Editing a minibinder against a GAF domain protein

The target was a GAF domain-containing protein from an Actinomycetes bacterium.

Target sequence: MDLDEYIAATVARLHRDERSFDWVGVYVVEGDTLVLGPYEGKPTDHDSIPAGQGVCGAVAASGLTEIVPDVRIRPGHIACDLNTRSEVVVPIVVRGEVFGVLDVDSDTLDAFGEREVGVIERAAKEIAARV

Starting binder: MSDDTEPRIRIRIEPAEEPPEGGRAWERRISAAALAQLDEPQRRRIERALDYYEQHADEPPPFRVVITVERVPR

Modelled complex:
Amino acid sequence: MDLDEYIAATVARLHRDERSFDWVGVYVVEGDTLVLGPYEGKPTDHDSIPAGQGVCGAVAASGLTEIVPDVRIRPGHIACDLNTRSEVVVPIVVRGEVFGVLDVDSDTLDAFGEREVGVIERAAKEIAARV
Amino acid sequence: MSDDTEPRIRIRIEPAEEPPEGGRAWERRISAAALAQLDEPQRRRIERALDYYEQHADEPPPFRVVITVERVPR
């Protein structure tokens, strides 16, 4: 299974298995841009995100998981879907560098507790191991 | 016996419970015990993340940046 197929399978599993994971996708770092890879959920107009923009851009720059229980209170949130209420973005780190980010959106406020974040972080590590 | 754990850093953006007088509600929370677990590169990553929120500290509604560090299996 090639990397893209592995990422798509992982994303589909997360979206299928977790009731509150309404959109699941990976953005891959390409220079100063995050480029949308495999995803599940409603289509998005954000095929690319410039560096430093949104939660995905912040996580790509810092390499630290960011948990947003309420997207309306996070400065600089990119509001591309009116239904989204909470978000978690986890870095996919390979040899100390951010390869991409695993982005999970929920229509449920505060959807991501310790268990949910752990599931997403484990999936990001599994993807990193395949890079 | 070797320590087969590493620090795991997470950032959580929470609503501020009550703003201080004057309306500003941006603050950073990280414990001294958590800071003691971090090396210089890890501290720099936190500083980069916080630079963004410093630039937006006055934007409503009030928010808090909570940083947690836990030891987890490698």

All structures and outcomes here came from computation, and none was measured in an experiment.

The first variant, R8N/E14V/Y52W/Y53D, had far weaker predicted binding than the starting design. It could not be placed reliably on the target, so only the old contacts offered clues. Binder R8 had formed a salt bridge with target E114, and E14 had only grazed target I73. On the binder's second helix, Y52 and Y53 had lain against target R74 and P75, with Y53 also hydrogen bonding to target E66 and R74. An aspartate near E66 might have been repelled, but no edit could be singled out.

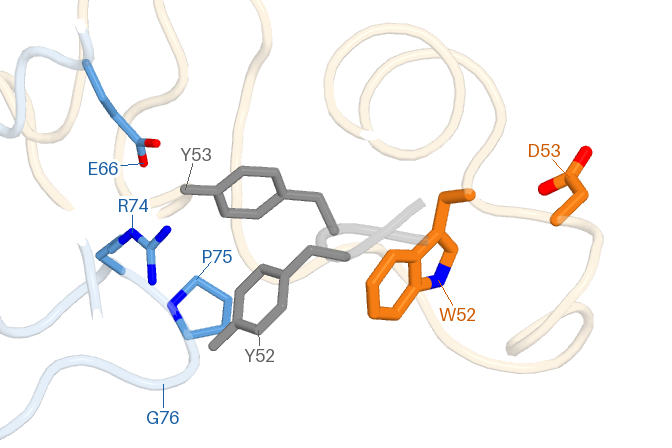
Y52W/Y53D overlaid on the earlier pose near target E66, R74, P75 and G76, with old side chains gray, new ones orange and target residues blue. In every panel, a dashed line is a polar contact in that particular model; the discussion ignores those that don't recur across predictions.

R10V/A25K/P61G/R71P weakened predicted binding relative to the start. R10, on the binder's first strand, had rested on target T65, I67 and V117 while pairing with E114 and E121. Valine kept T65 and I67 but had neither the length nor the charge for the rest. Binder R8 also lost its salt bridge, and the glycine at loop position 61 gave up the proline's contact with target I73. Binder positions 25 and 71 made no lasting contact. Losing the arginine was a plausible cause, though not an isolated one.

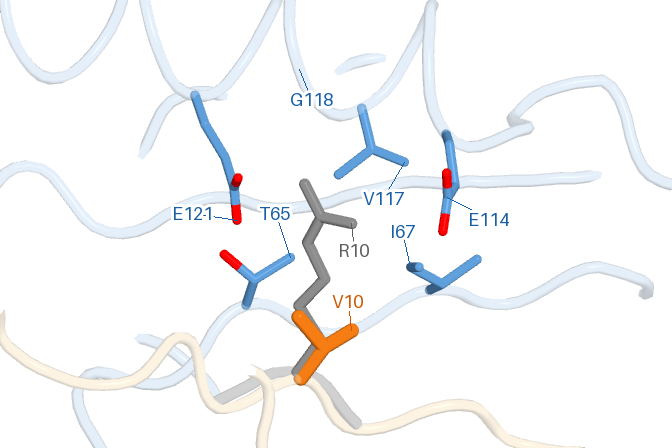
R10V beside target T65, I67, E114, V117 and E121.

With R8K alone, predicted binding was about the same, and the starting design was kept. The lysine only brushed target E121, and neither it nor binder R10 paired with target E114. Binder Y52 also lost its hydrogen bond to the target's P75 backbone. A new salt bridge between binder E6 and target K125 may have offset these losses.

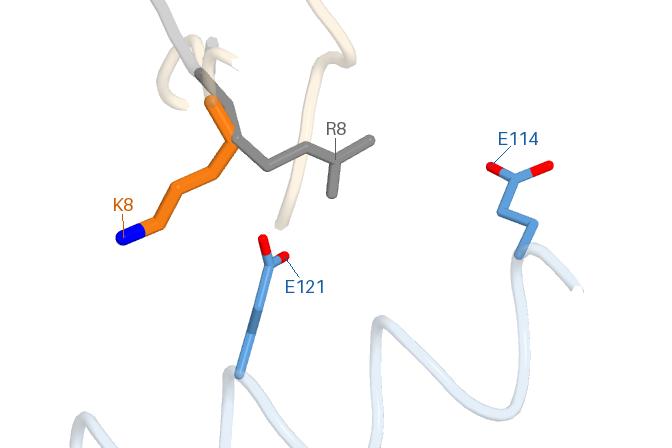
R8K with target E114 and E121.

Predicted binding fell far below that of the start with R10K/I13A/E14Q/E70M. The model found no dependable arrangement for the complex. Binder I13 had sat against target E66 and R74, where alanine would cover much less, and lysine at 10 lacked arginine's broad, hydrogen-bonding head. Binder E70 had been close to the like-charged target E114, but any relief from removing that charge could not be judged in this combination.

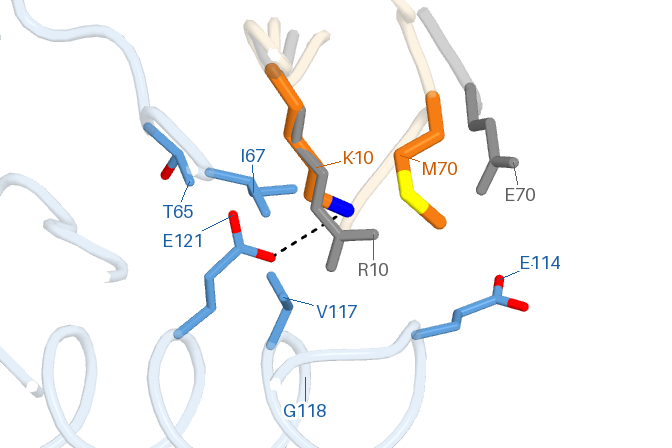
R10K/E70M near target T65, I67, E114, V117 and E121.

R8Y/R12F/R45E/A49K gave much weaker predicted binding than the starting design. Its position on the target was uncertain. The edits removed binder arginines that had paired with target E114 (R8), paired with D110 while resting on I67 and P69 (R12), and lain against S62 and L64 (R45). They also put a long lysine where binder A49 had just reached target S62. Stripping positive charge from a binder facing an acidic surface may have contributed.

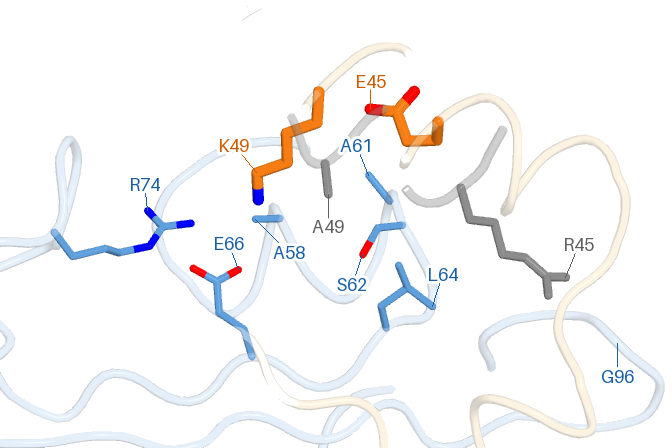
R45E/A49K overlaid on the earlier pose near target A58, A61, S62 and L64.

The single edit F63Y left predicted binding essentially unchanged and was not carried forward. On the binder's third strand, tyrosine rested against target P75 just as phenylalanine had. Proline rings stack well with aromatic ones, and the added hydroxyl brought no evident benefit.

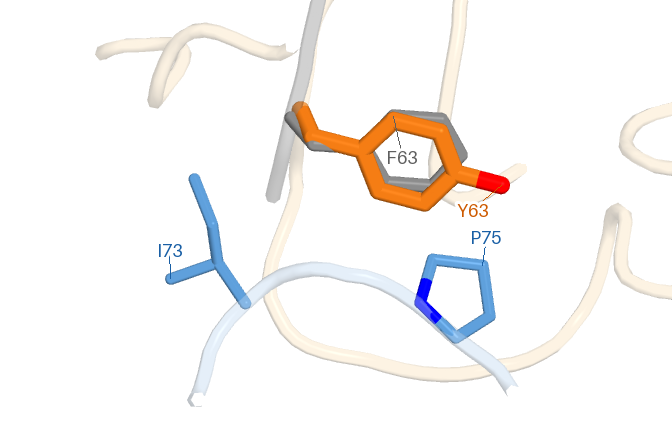
F63Y next to target I73 and P75.

For R8A, predicted binding again matched the start, which remained the best design so far. As with lysine, the salt bridges from binder positions 8 and 10 to target E114 disappeared, and binder E6 paired with target K125. Binder P73 added a backbone hydrogen bond to K125, while R45 left target S62. Since even alanine was tolerated, R8 appeared dispensable, perhaps because neighbouring contacts could rearrange.

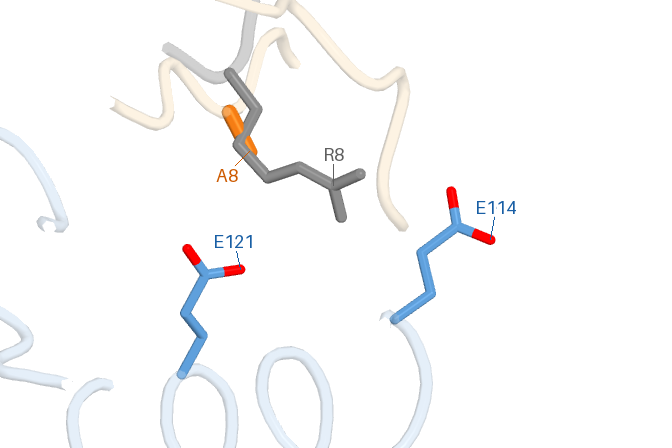
R8A with target E114 and E121.

I11A/R12Y/I13L/Y52W made predicted binding far weaker than the start. No trustworthy complex emerged. Binder I11 and I13 had formed backbone hydrogen bonds with target T65 and I67, pairing strand to strand, while their side chains covered target L64, E66 and R74. Isoleucine favors an extended strand more than alanine or leucine does, so the edits may have undermined both pairing and packing. The loss of R12's charge and the bulkier ring at binder position 52 could also have mattered.

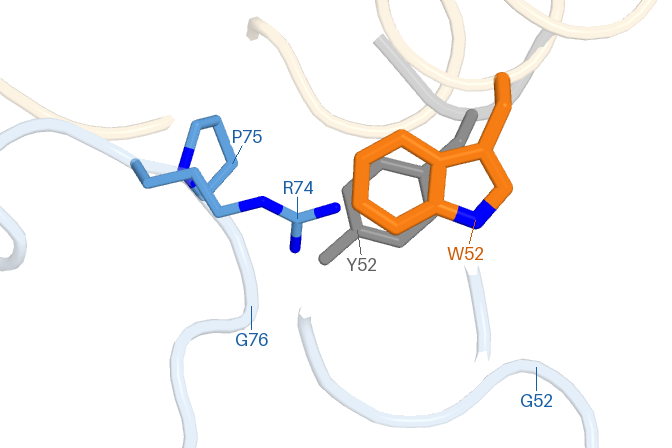
Y52W overlaid on the earlier pose near target G52, R74, P75 and G76.

H56Y strengthened predicted binding, and this variant became the best design so far. The histidine, in a binder loop, had touched target P75, whereas tyrosine covered both P75 and G76. Glycine leaves its backbone exposed, so the larger ring probably gained a flat surface to lie on. Elsewhere, binder E6 paired with target K125, and Y52 lost its hydrogen bond to the P75 backbone. Those shifts had also accompanied R8K without a gain, which pointed to the ring itself.

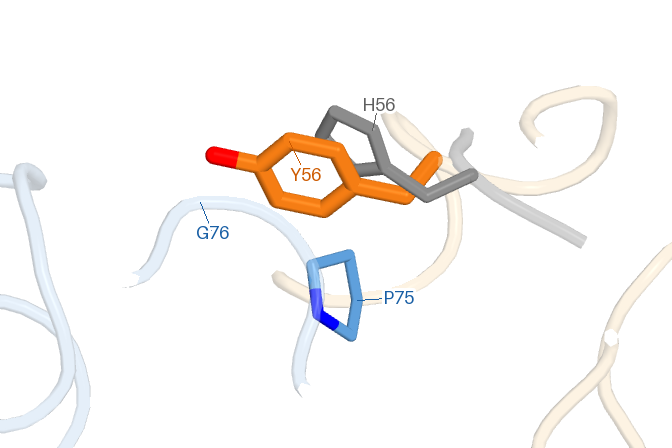
H56Y against target P75 and G76.

Adding Q37L/Y52N/Y53L/E59P to the H56Y design made predicted binding stronger again, and all these edits were carried forward. By then, binder Y52 had been resting on target A58 and R74 and hydrogen bonding to R74. The smaller asparagine kept A58 and bonded to the backbone of target G52 instead. Leucine at 53 preserved the packing against target R74 and P75 without the tyrosine's hydrogen bonds, so those were evidently not essential in this setting. Binder I46 gained contact with target L64, while I13 lost E66. L37 and P59 made no steady contact and may have affected the binder's own shape. The gain belonged to the group.

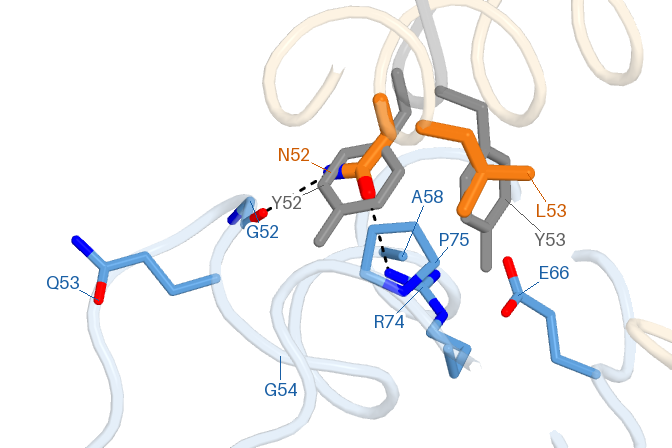
Y52N/Y53L among target G52, A58, E66, R74 and P75.

Compared with that design, E6Q/R10F/R12K/F63G showed far weaker predicted binding. Glutamine at 6 lost the salt bridge to target K125. Phenylalanine at 10 touched target T65, V117 and E121 but could form no salt bridges, and binder R8 lost its own. Lysine at 12 still rested on target I67 and P69, yet no longer paired with D110 despite its charge. Glycine at 63 abandoned target I73 and P75, although binder W26 now reached P75. Nonpolar contact along the strand seemed a poor substitute for charge pairing, but the lost ring at 63 was another candidate.

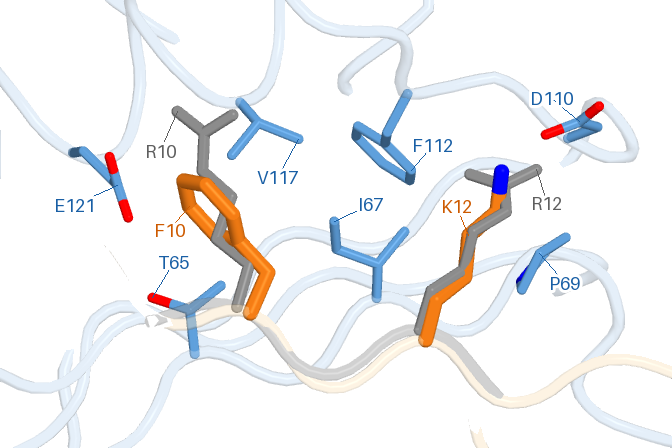
R10F/R12K near target T65, I67, P69, D110, V117 and E121.

Predicted binding dropped sharply from the best design so far with R8W/I9M/R10P/L53I. Tryptophan at 8 exchanged the salt bridge to target E114 for packing and a hydrogen bond at E121, and methionine at 9 kept target L64. Proline at 10 retained only target T65, losing the arginine's other packing and its charge pairs. Proline also fits badly within a strand, making it a likely culprit. Isoleucine at 53 held on to target P75 but not R74.

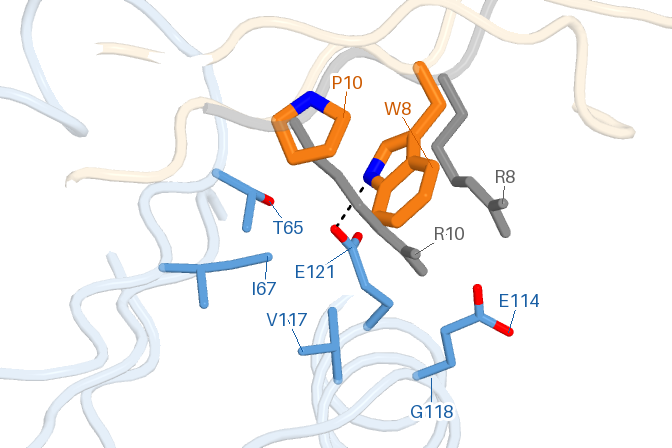
R8W/R10P beside target T65, I67, E114, V117 and E121.

E6Q/R12H/E14G/R45H was predicted to bind much more weakly than the best design so far. The salt bridge to target K125 went, and histidine at 12 kept target I67 but lost P69 and D110. Glycine at 14 made the same faint contacts as before, though it may have loosened the strand. Histidine at 45 traded packing against target L64 for a hydrogen bond to the S62 backbone. Binder R48 lost its bond to the target's A61 backbone, L53 left target R74, and P61 left target I73, suggesting a disturbance across the interface.

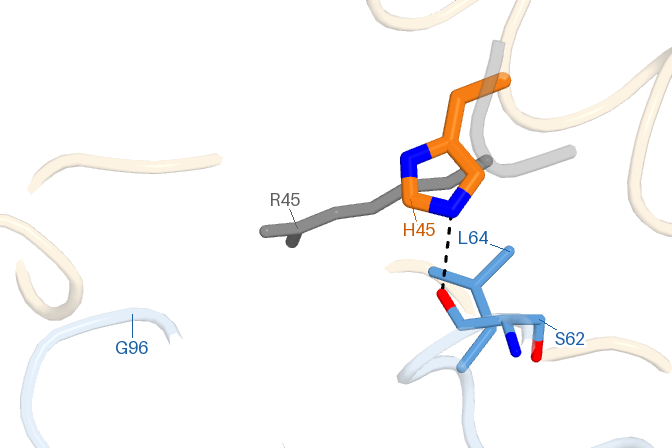
R45H near target S62, L64 and G96.

A25K/P41E/Q42N/I46V brought stronger predicted binding and became the best design so far. Only position 46, on the binder's second helix, touched the target steadily, and valine sat against target L64 as isoleucine had. The contacts did not explain the improvement.

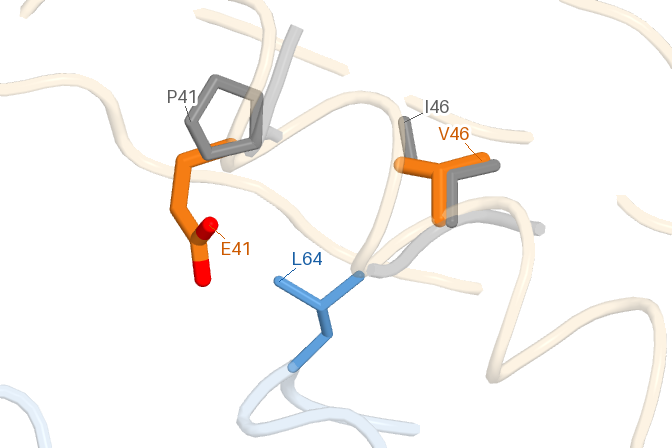
P41E/I46V with target L64.

On that background, E27P alone weakened predicted binding greatly. Neither residue at this position, on the binder's second strand, had a steady target contact, yet binder P61 and F63 both lost target I73. Proline cannot donate a backbone hydrogen bond, so it probably distorted the sheet that positioned them.

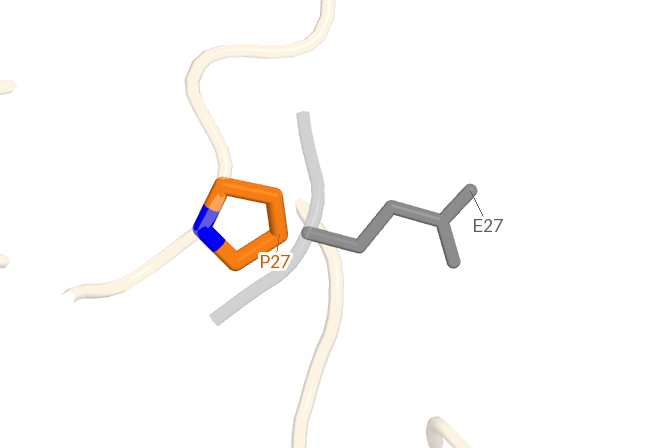
E27P, with no target residue close enough to be drawn.

E6F/R8E/Y56L/F63Y had far weaker predicted binding than the best design so far. Glutamate at 8 took over the salt bridge to target K125 that position 6 had lost, but it sat near the like-charged target E121. Leucine at 56 kept target P75 and lost G76, while tyrosine at 63 kept P75 and lost I73. Binder I9 gained a backbone hydrogen bond to target T65, but R10, I11 and R45 lost target E114, E66 and S62, respectively. F63Y had been neutral alone in the starting design, so charge repulsion and the loss of the ring at 56 were likelier causes.

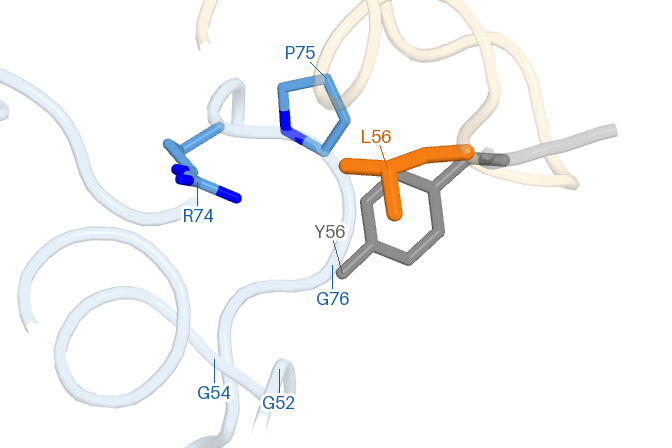
Y56L near target R74, P75 and G76.

The best design overall combined A25K/Q37L/P41E/Q42N/I46V/Y52N/Y53L/H56Y/E59P. Its predicted binding was far stronger than the start's, and its interface was modelled with confidence.

Final binder: MSDDTEPRIRIRIEPAEEPPEGGRKWERRISAAALALLDEENRRRVERALDNLEQYADPPPPFRVVITVERVPR

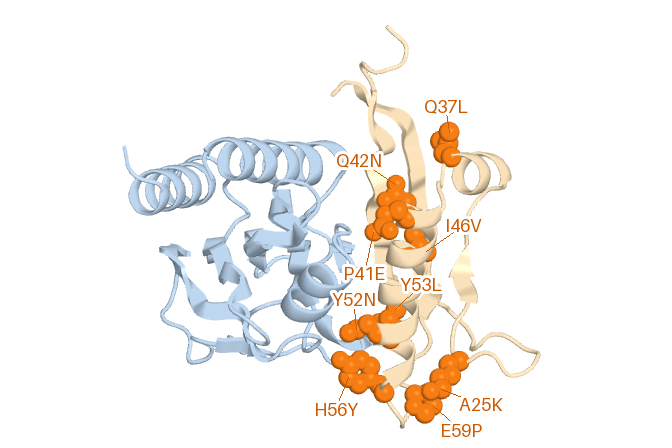
The final complex, with the target pale blue, the binder pale orange and side chains that differ from the start as orange spheres.

The predictions favored a binder that kept its first strand paired with target T65 and I67 through I11 and I13, with I9, I11 and V46 covering target L64. They favored arginine at binder positions 10 and 12, long enough to lie across target I67 and positively charged to meet E114, E121 and D110. Every variant replacing either arginine had weaker predicted binding, though always alongside other edits. Binder R45 and R48 lay against target S62, and E6 paired with target K125, while position 8 tolerated lysine or alanine.

Around target I73 to G76, the predictions favored rings and nonpolar side chains at binder L53, Y56, P60, P61 and F63. Tyrosine at 56 was the only gain traced to a single edit, and a small polar asparagine suited position 52 in combination with L53. The clearest thing to avoid was proline at binder position 27, even though it lay outside the interface. With less certainty, the predictions also argued against proline at 10, negative charge near the target's glutamates, and shrinking the side chains at 11, 13 and 63.